Editing a nanobody against prefoldin subunit beta

The target was prefoldin subunit beta from a Candidatus Helarchaeota archaeon.

Target sequence: MAKISPQMQQNLIQLQQLQQKMEILVTQRLQLDRELKETERALAELEPLDANALVYKTIGAILVKANRDKVKEELNDRKETLDMRIKTIMRQEERAKNDLEEKRKVVQAALQQSQVGGMGGGFPGPM

Starting nanobody, numbered sequentially along the chain: QVQLQESGGGLVQPGGSLRLSCAASGTIIGNTDMGWYRQAPGKERELVASIHNGGDPDYAESVEGRFTISRDNVKNTLYLQMNSLKPEDTAMYYCRDLITHSWGQGTQVTVSS

Co-folded model of the target and the binder:
């Protein structure tokens, strides 16, 4: 087996780390997207209700009666927080994607140079 | 009951820096989600930075790269380091416990020549 240079080993490790970082970011964003969708759905259900409508919210394992307008305010606050978190992760995803593309080009170029030099190394096909 | 007290606001020139502090009692800052909001004259409050338990900080795009939210769990204090300040950063700044929805009283930041 051909030995990989120390620099190539570092590049491959960094490539794997970038791929793992990207997977984590996408997973986190998808979870927050689900929470945002649930929050938006709850807001839509609250919108046609009047201020004295019977509304409950969950606190841990129990349901507690709540004021409709206060719950709407809290859900709008939650939505704002989720929006900012998702946008922050999306910017991190874009940076990670660009870093991944850059590292792949470095690895690919180094492999091509190794193959050109290595292919001449005494094992040509039948002459 | 949660009590939050902001400090560190003031008047600075454009390009200057300020560090806001939010001292907390009745909550453990390290165990909750915290945020900084601002309200400019005639505008609604807006969330500019947040930090959640176990996660990286999140920022509004308008302040990303210039503001840094952090916390000191020993002092139970939340911070907002504001660098490269602009006149549009002029606002009353509030810290908030995002789980209990508790607000601080606010500290004024004014960026003007």
């Amino acid at each position: 087996m051909a030995k990989i240079s120390p620099q190539m080993q570092q590049n491959l490790i960094q490539l794997q780390q970038l791929q793992q970082k990207m997977e984590i970011l996408v997973t986190q964003r998808l979870q927050l997207d689900r929470e945002l969708k649930e929050t938006e759905r709850a807001l839509a259900e609250l919108e046609p209700l009047d201020a004295n409508a019977l509304v409950y919210k969950t606190i841990g394992a129990i349901l507690v009666k709540a004021n409709r307008d206060k719950v709407k305010e809290e859900l709008n606050d939650r939505k704002e927080t989720l929006d900012m978190r998702i946008k922050t992760i999306m910017r991190q995803e874009e940076r990670a994607k660009n870093d991944l593309e850059e590292k792949r080009k470095v690895v690919q170029a180094a492999l091509q140079q190794s193959q050109v030099g290595g292919m001449g190394g005494g094992f040509p096909g039948p002459m | 009951q949660v009590q939050l007290q902001e400090s560190g606001g003031g008047l600075v020139q454009p390009g200057g820096s300020l560090r806001l502090s939010c001292a907390a009692s009745g909550t453990i800052i390290g165990n909750t989600d915290m945020g900084w909001y601002r309200q400019a004259p005639g505008k609604e409050r807006e969330l500019v930075a947040s930090i959640h338990n176990g996660g990286d900080p999140d920022y509004a795009e308008s302040v990303e790269g210039r503001f840094t939210i952090s916390r000191d769990n020993v002092k139970n204090t939340l911070y907002l380091q504001m660098n490269s300040l602009k006149p549009e950063d002029t606002a009353m700044y509030y810290c908030r416990d995002l789980i209990t929805h508790s607000w601080g009283q606010g500290t004024q930041v004014t960026v003007s020549s």

Every structure and every effect on binding described here was predicted by computer, and none was measured.

Trial 1. Ser50→Ala + Asp58→Glu was predicted to destabilize the complex severely. In the binder's CDR2, Ser50 had only grazed the target's Met84, while Asp58 had rested against Arg85 and Thr88 and formed a salt bridge with Arg85. The variant could not be placed reliably on the target. Glutamate keeps the charge but reaches farther, which may have been a poor fit, though the lost hydroxyl at position 50 could also have mattered.

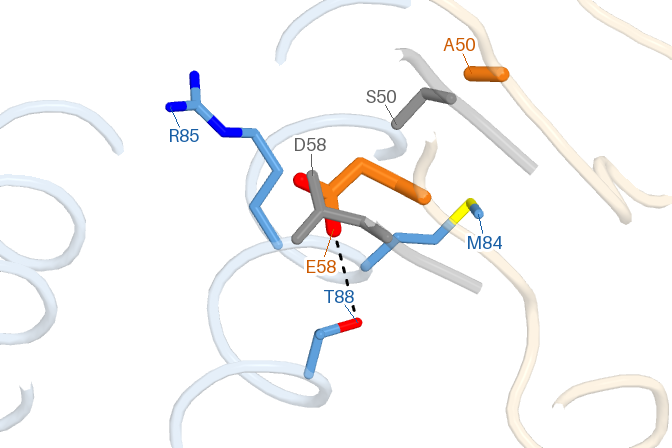
Ser50→Ala + Asp58→Glu near the target's Met84, Arg85 and Thr88, with old side chains in gray, new ones in orange and target residues in blue. Only one of the repeated predictions is pictured each time, with dashes for its possible hydrogen bonds; the discussion ignores those that don't recur across predictions.

Trial 2. With Tyr59→Trp, the nanobody was predicted to bind better. This CDR2 position kept its backbone hydrogen bonds to the target's Thr88 and Arg91, and the tryptophan also settled against Thr88. The larger ring probably covered more of the target's helix without disturbing the backbone. This variant became the parent sequence.

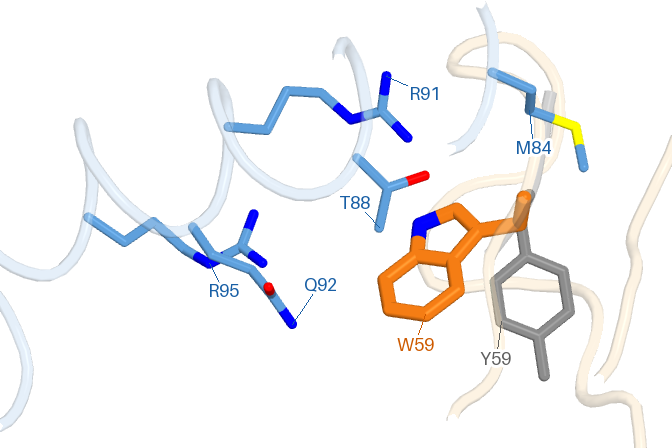
Tyr59→Trp beside the target's Thr88, Arg91 and Gln92.

Trial 3. Pro57→Thr left predicted binding about the same. Proline and threonine alike only brushed the target's Thr88, so this CDR2 position seemed to contribute little, and the rigid proline ring appeared dispensable. The parent sequence was kept.

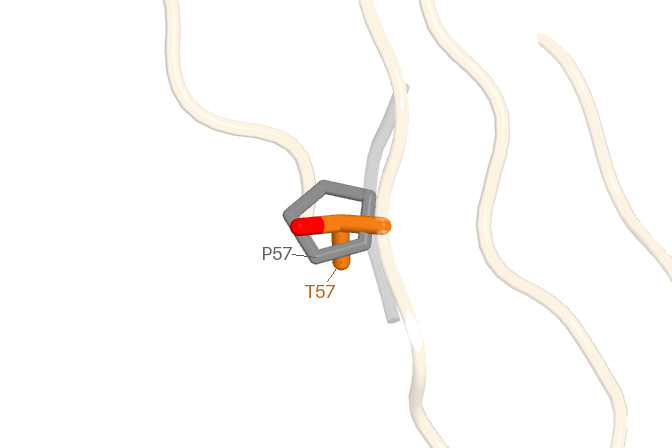
Pro57→Thr, with no target residue near enough to be drawn.

Trial 4. His52→Asn + Trp59→Tyr was predicted to bind far worse. His52, in CDR2, had lain against the target's Arg85, and Trp59 against Thr88, but the variant had no dependable binding position. Tyr59 had been compatible with an interface in the starting design, so suspicion fell on the loss of His52, whose flat ring may suit the face of an arginine better than a small amide does. Both edits were dropped.

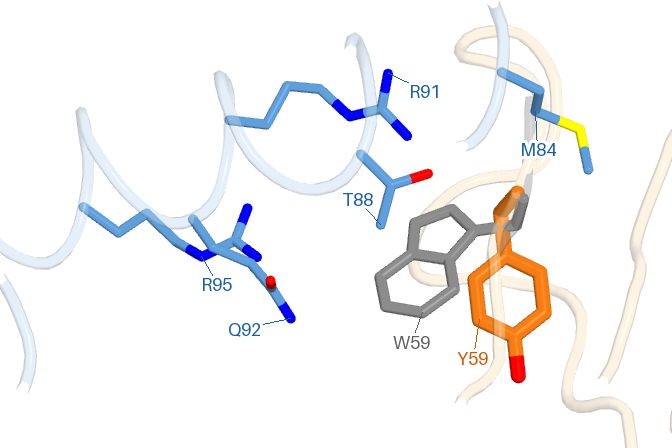
Trp59→Tyr laid onto the earlier design's pose, near the target's Thr88, Arg91 and Gln92.

Trial 5. A large predicted destabilization followed Ser50→Ile + Arg96→Gln. The binder's Arg96, in CDR3, had formed a salt bridge with the target's Asp77, which neutral glutamine cannot reproduce. Isoleucine also added branched bulk where serine had just reached Met84. Either change could explain why no trustworthy complex emerged, and neither was kept.

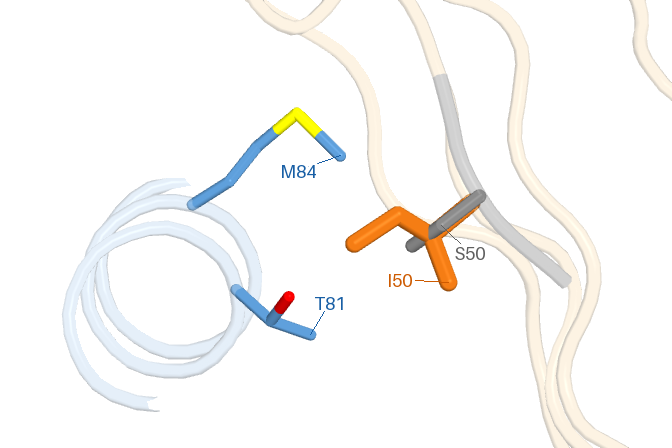
Ser50→Ile laid onto the earlier design's pose, beside the target's Thr81 and Met84.

Trial 6. Trp59→Leu + His101→Lys was predicted to weaken binding greatly. Trp59 had covered the target's Thr88, and His101, in CDR3, had leaned on Glu74. Lysine might seem a natural partner for glutamate, but the variant found no convincing position on the target. Losing the broad ring at position 59 may have outweighed any attraction, or the lysine may itself have fitted badly. The parent sequence stood.

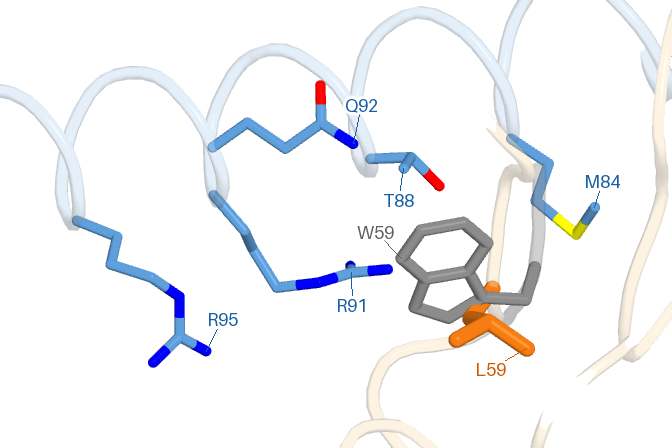
Trp59→Leu near the target's Thr88, Arg91 and Gln92.

Trial 7. For Ser50→Pro + Leu98→Tyr, the prediction was much worse binding. The binder's Ser50 and its CDR3 residue Leu98 had made only glancing contact with the target's Met84 and Thr81, respectively, and the variant's placement was too uncertain to interpret. Proline removes a backbone hydrogen-bond donor and could have distorted the strand leading into CDR2, although this pair could not separate that from the effect of tyrosine. Neither edit was carried forward.

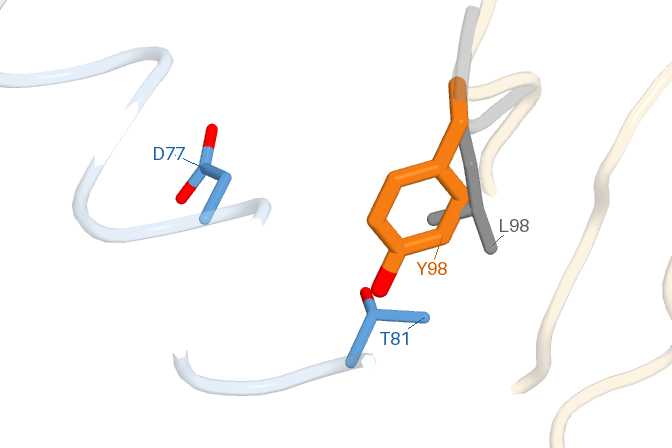
Leu98→Tyr laid onto the earlier design's pose, near the target's Asp77 and Thr81.

Trial 8. Asp58→Ser + Leu98→Ala was predicted to stabilize the complex. In the parent sequence, Asp58 had rested against the target's Arg85, whereas the smaller serine met Met84, Arg85 and Thr88. Ala98 made no lasting contact. Elsewhere, the binder's framework residue Tyr37 gained a hydrogen bond to the target's Glu80, and Arg96 gained a salt bridge with Glu73. Trimming two side chains may have let the nanobody seat itself more closely, though neither edit could be credited alone. Both entered the parent sequence.

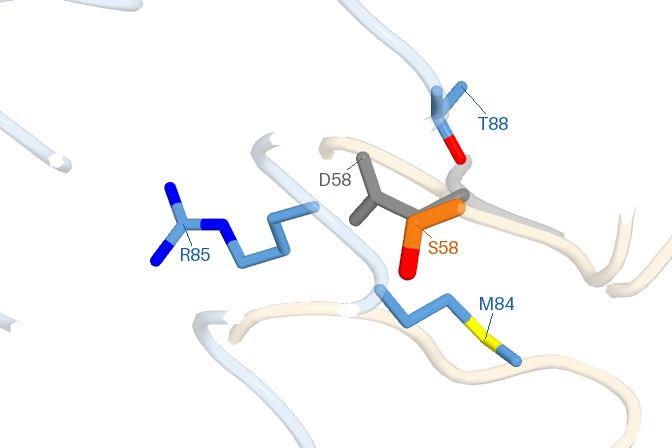
Asp58→Ser beside the target's Met84, Arg85 and Thr88.

Trial 9. Ser58→Ala made no real difference to the predicted stability of the complex. Alanine still sat against the target's Met84 and Arg85, though it no longer reached Thr88. The serine hydroxyl therefore seemed unnecessary, and small size may have mattered more than polarity. Ser58 stayed.

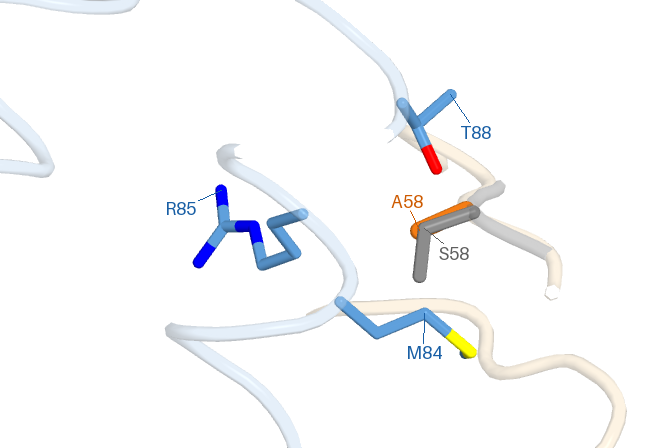
Ser58→Ala next to the target's Met84, Arg85 and Thr88.

Trial 10. Arg96→Gly was predicted to destabilize the complex drastically. The binder's arginine had bridged the target's Glu73 and Asp77, two acidic residues one helical turn apart, and without it no reliable complex was modelled. As a single edit, this tied the loss to position 96. Removing both salt bridges was the likely cause, although glycine may also have loosened the base of CDR3. Arg96 was retained.

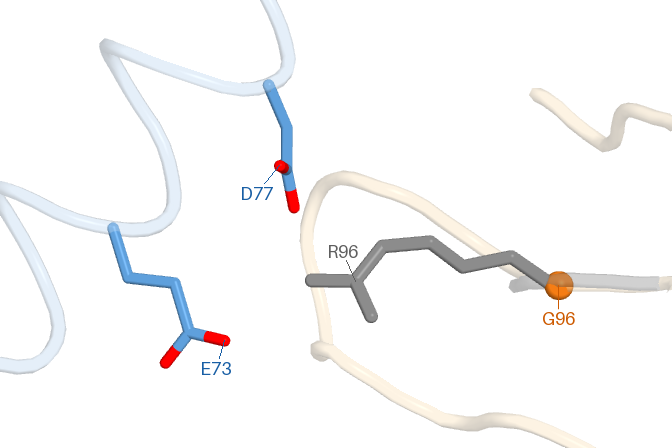
Arg96→Gly laid onto the earlier design's pose, opposite the target's Glu73 and Asp77.

Trial 11. The variant carrying Ala98→Tyr + His101→Leu was predicted to bind better. Where alanine had made no lasting contact, Tyr98 lay against the target's Asp77 and Thr81. His101 had touched Glu73, Glu74 and Asp77 and hydrogen-bonded to Asp77; leucine gave up Asp77 but kept both glutamates and reached Lys70. The binder's Ser58 also lost touch with Thr88. Added packing, including against the carbon stems of charged side chains, plausibly outweighed these losses, though each edit's share was unknown. Both joined the parent sequence, and the acceptance of Tyr98 here suggested that proline had been the larger problem in trial 7.

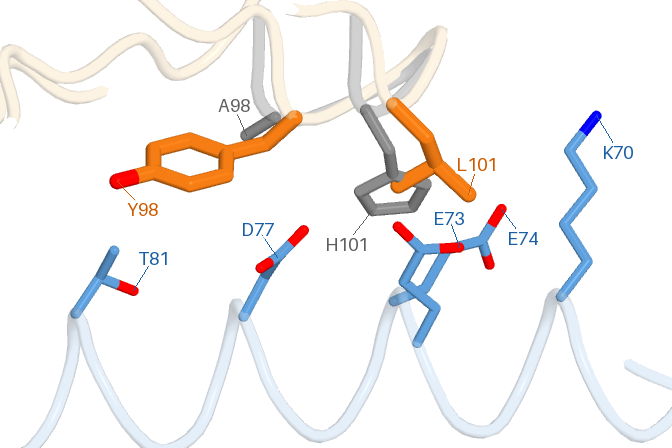
Ala98→Tyr + His101→Leu along the target's Lys70, Glu73, Glu74, Asp77 and Thr81.

Trial 12. Ser58→Tyr + Arg96→Ala sharply lowered the predicted stability of the complex. Ser58 had nestled against the target's Met84 and Arg85, and Arg96 had paired with Glu73 and Asp77. The variant could not be positioned with any certainty. Tyrosine may have crowded the helix, but losing the arginine could have been enough, so this said little about position 58. Both edits were discarded.

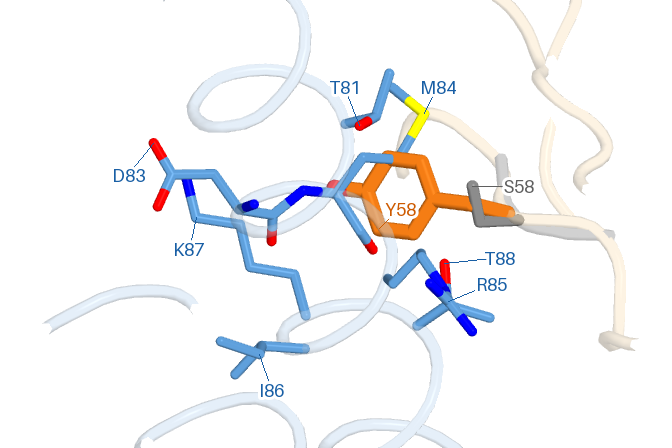
Ser58→Tyr laid onto the earlier design's pose, near the target's Met84, Arg85 and Thr88.

Trial 13. Pro57→Thr, now made in the updated parent sequence, was predicted to bind about as well as that parent. Proline had no persistent contact with the target, and threonine only skimmed Thr88. As in trial 3, the position seemed too peripheral to matter, and Pro57 remained.

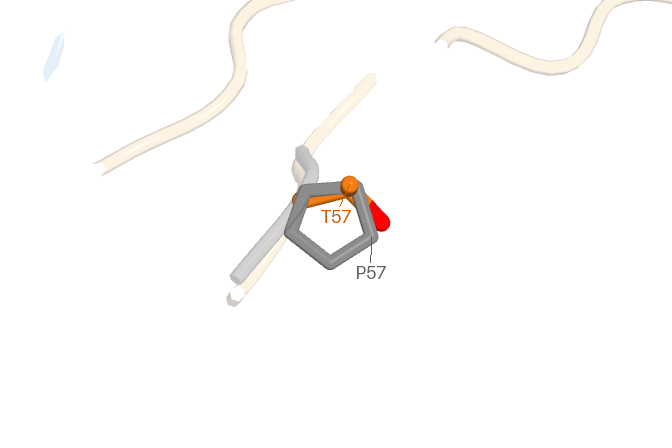
Pro57→Thr, shown without target residues because none lies close enough.

Trial 14. Asp56→Gln + Arg96→His was predicted to bind much worse, and no credible complex was obtained. Asp56, in CDR2, had made no regular contact with the target, which made the loss of Arg96 the likelier cause. Histidine is shorter and mostly uncharged at neutral pH, so it would be a poor substitute for an arginine spanning the target's Glu73 and Asp77. The parent sequence was unchanged.

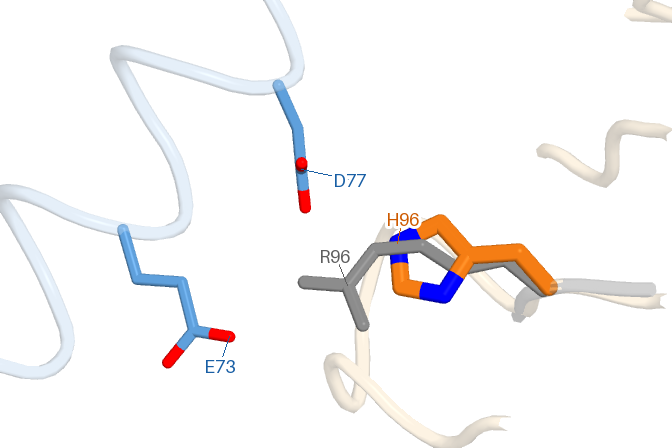
Arg96→His laid onto the earlier design's pose, facing the target's Glu73 and Asp77.

Trial 15. Predicted binding was essentially unchanged by Asp56→Ser + Ile99→Phe. The binder's position 56 stayed clear of the target with either side chain. In CDR3, Ile99 had just brushed the target's Glu74, and phenylalanine made no consistent contact. The larger ring apparently found no surface to cover, and neither edit was adopted.

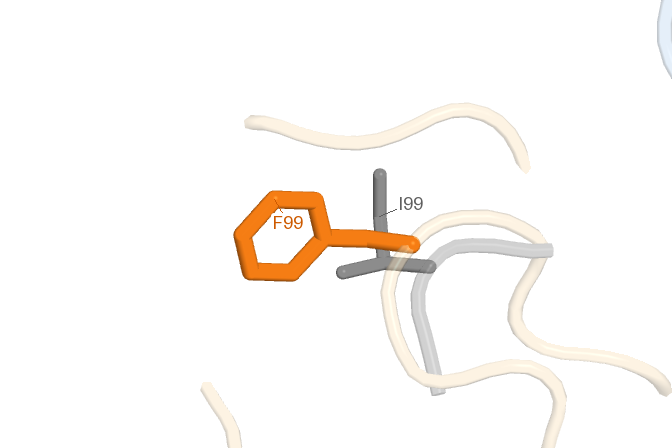
Ile99→Phe, with no target residue within drawing range.

Trial 16. Ser58→Asp + Tyr98→His was predicted to destabilize the complex. Asp58 kept the contacts with the target's Met84 and Arg85 and added Thr88, but formed no salt bridge. His98 still lay against Asp77 and Thr81 and added a hydrogen bond to Asp77, which the binder's Leu101 now touched too. These added contacts did not explain the decline. Partly burying a charge at position 58, or shrinking the ring at 98, may have carried a cost. The parent sequence was kept.

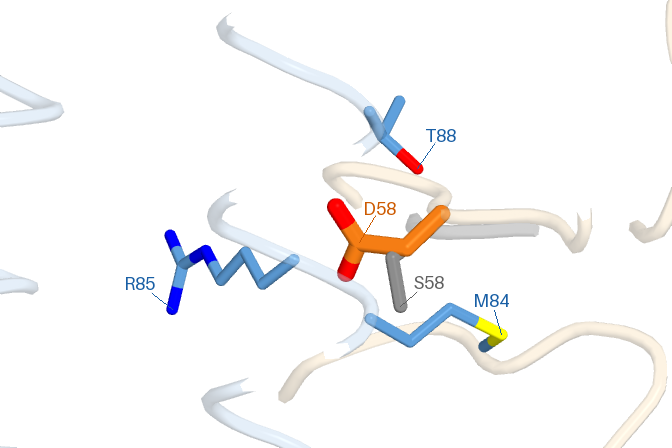
Ser58→Asp beside the target's Met84, Arg85 and Thr88.

The best design overall came from trial 11 and differed from the start by Asp58→Ser + Tyr59→Trp + Leu98→Tyr + His101→Leu. It was predicted to bind far better than the starting nanobody, and its interface was modelled with confidence.

Final sequence: QVQLQESGGGLVQPGGSLRLSCAASGTIIGNTDMGWYRQAPGKERELVASIHNGGDPSWAESVEGRFTISRDNVKNTLYLQMNSLKPEDTAMYYCRDYITLSWGQGTQVTVSS

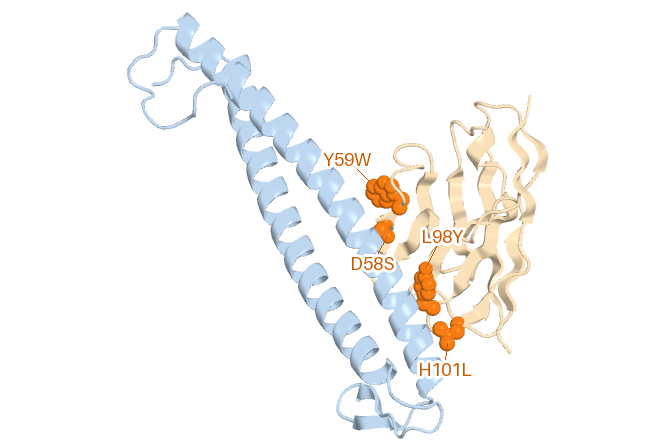
The whole final complex, with the target in pale blue, the binder in pale orange and the side chains that differ from the start as orange spheres.

The predictions favored a binder that followed the target's helical surface from Lys70 to Arg95 and matched its charges at both ends. At the acidic end, they favored arginine at binder position 96, paired with Glu73 and Asp77. Beside it, Tyr98 and Leu101 were favored as a pair, covering Asp77 and Thr81 and the patch of Lys70, Glu73 and Glu74. At the basic end, the framework's Glu64 formed salt bridges with the target's Arg91 and Arg95, and Glu61 rested against Arg91.

In between, the predictions favored tryptophan at binder position 59, with its ring against Thr88 and its backbone bonded to Thr88 and Arg91. A small neutral residue, serine or alanine, suited position 58 next to Met84 and Arg85, and His52 appeared worth keeping against Thr81 and Arg85. The framework's Tyr37 hydrogen-bonded to the target's Glu80, and Leu47 covered Glu80, Thr81 and Met84, though no trial edited these framework residues.

Above all, the predictions argued against replacing Arg96, since every variant without it fared far worse. They also suggested caution with Ser50, whose replacements all did badly but always alongside another edit, and with acidic or bulky residues at 58, likewise introduced only in pairs. Pro57→Thr and Asp56→Ser + Ile99→Phe, at positions with little or no target contact, were tolerated but brought no predicted gain.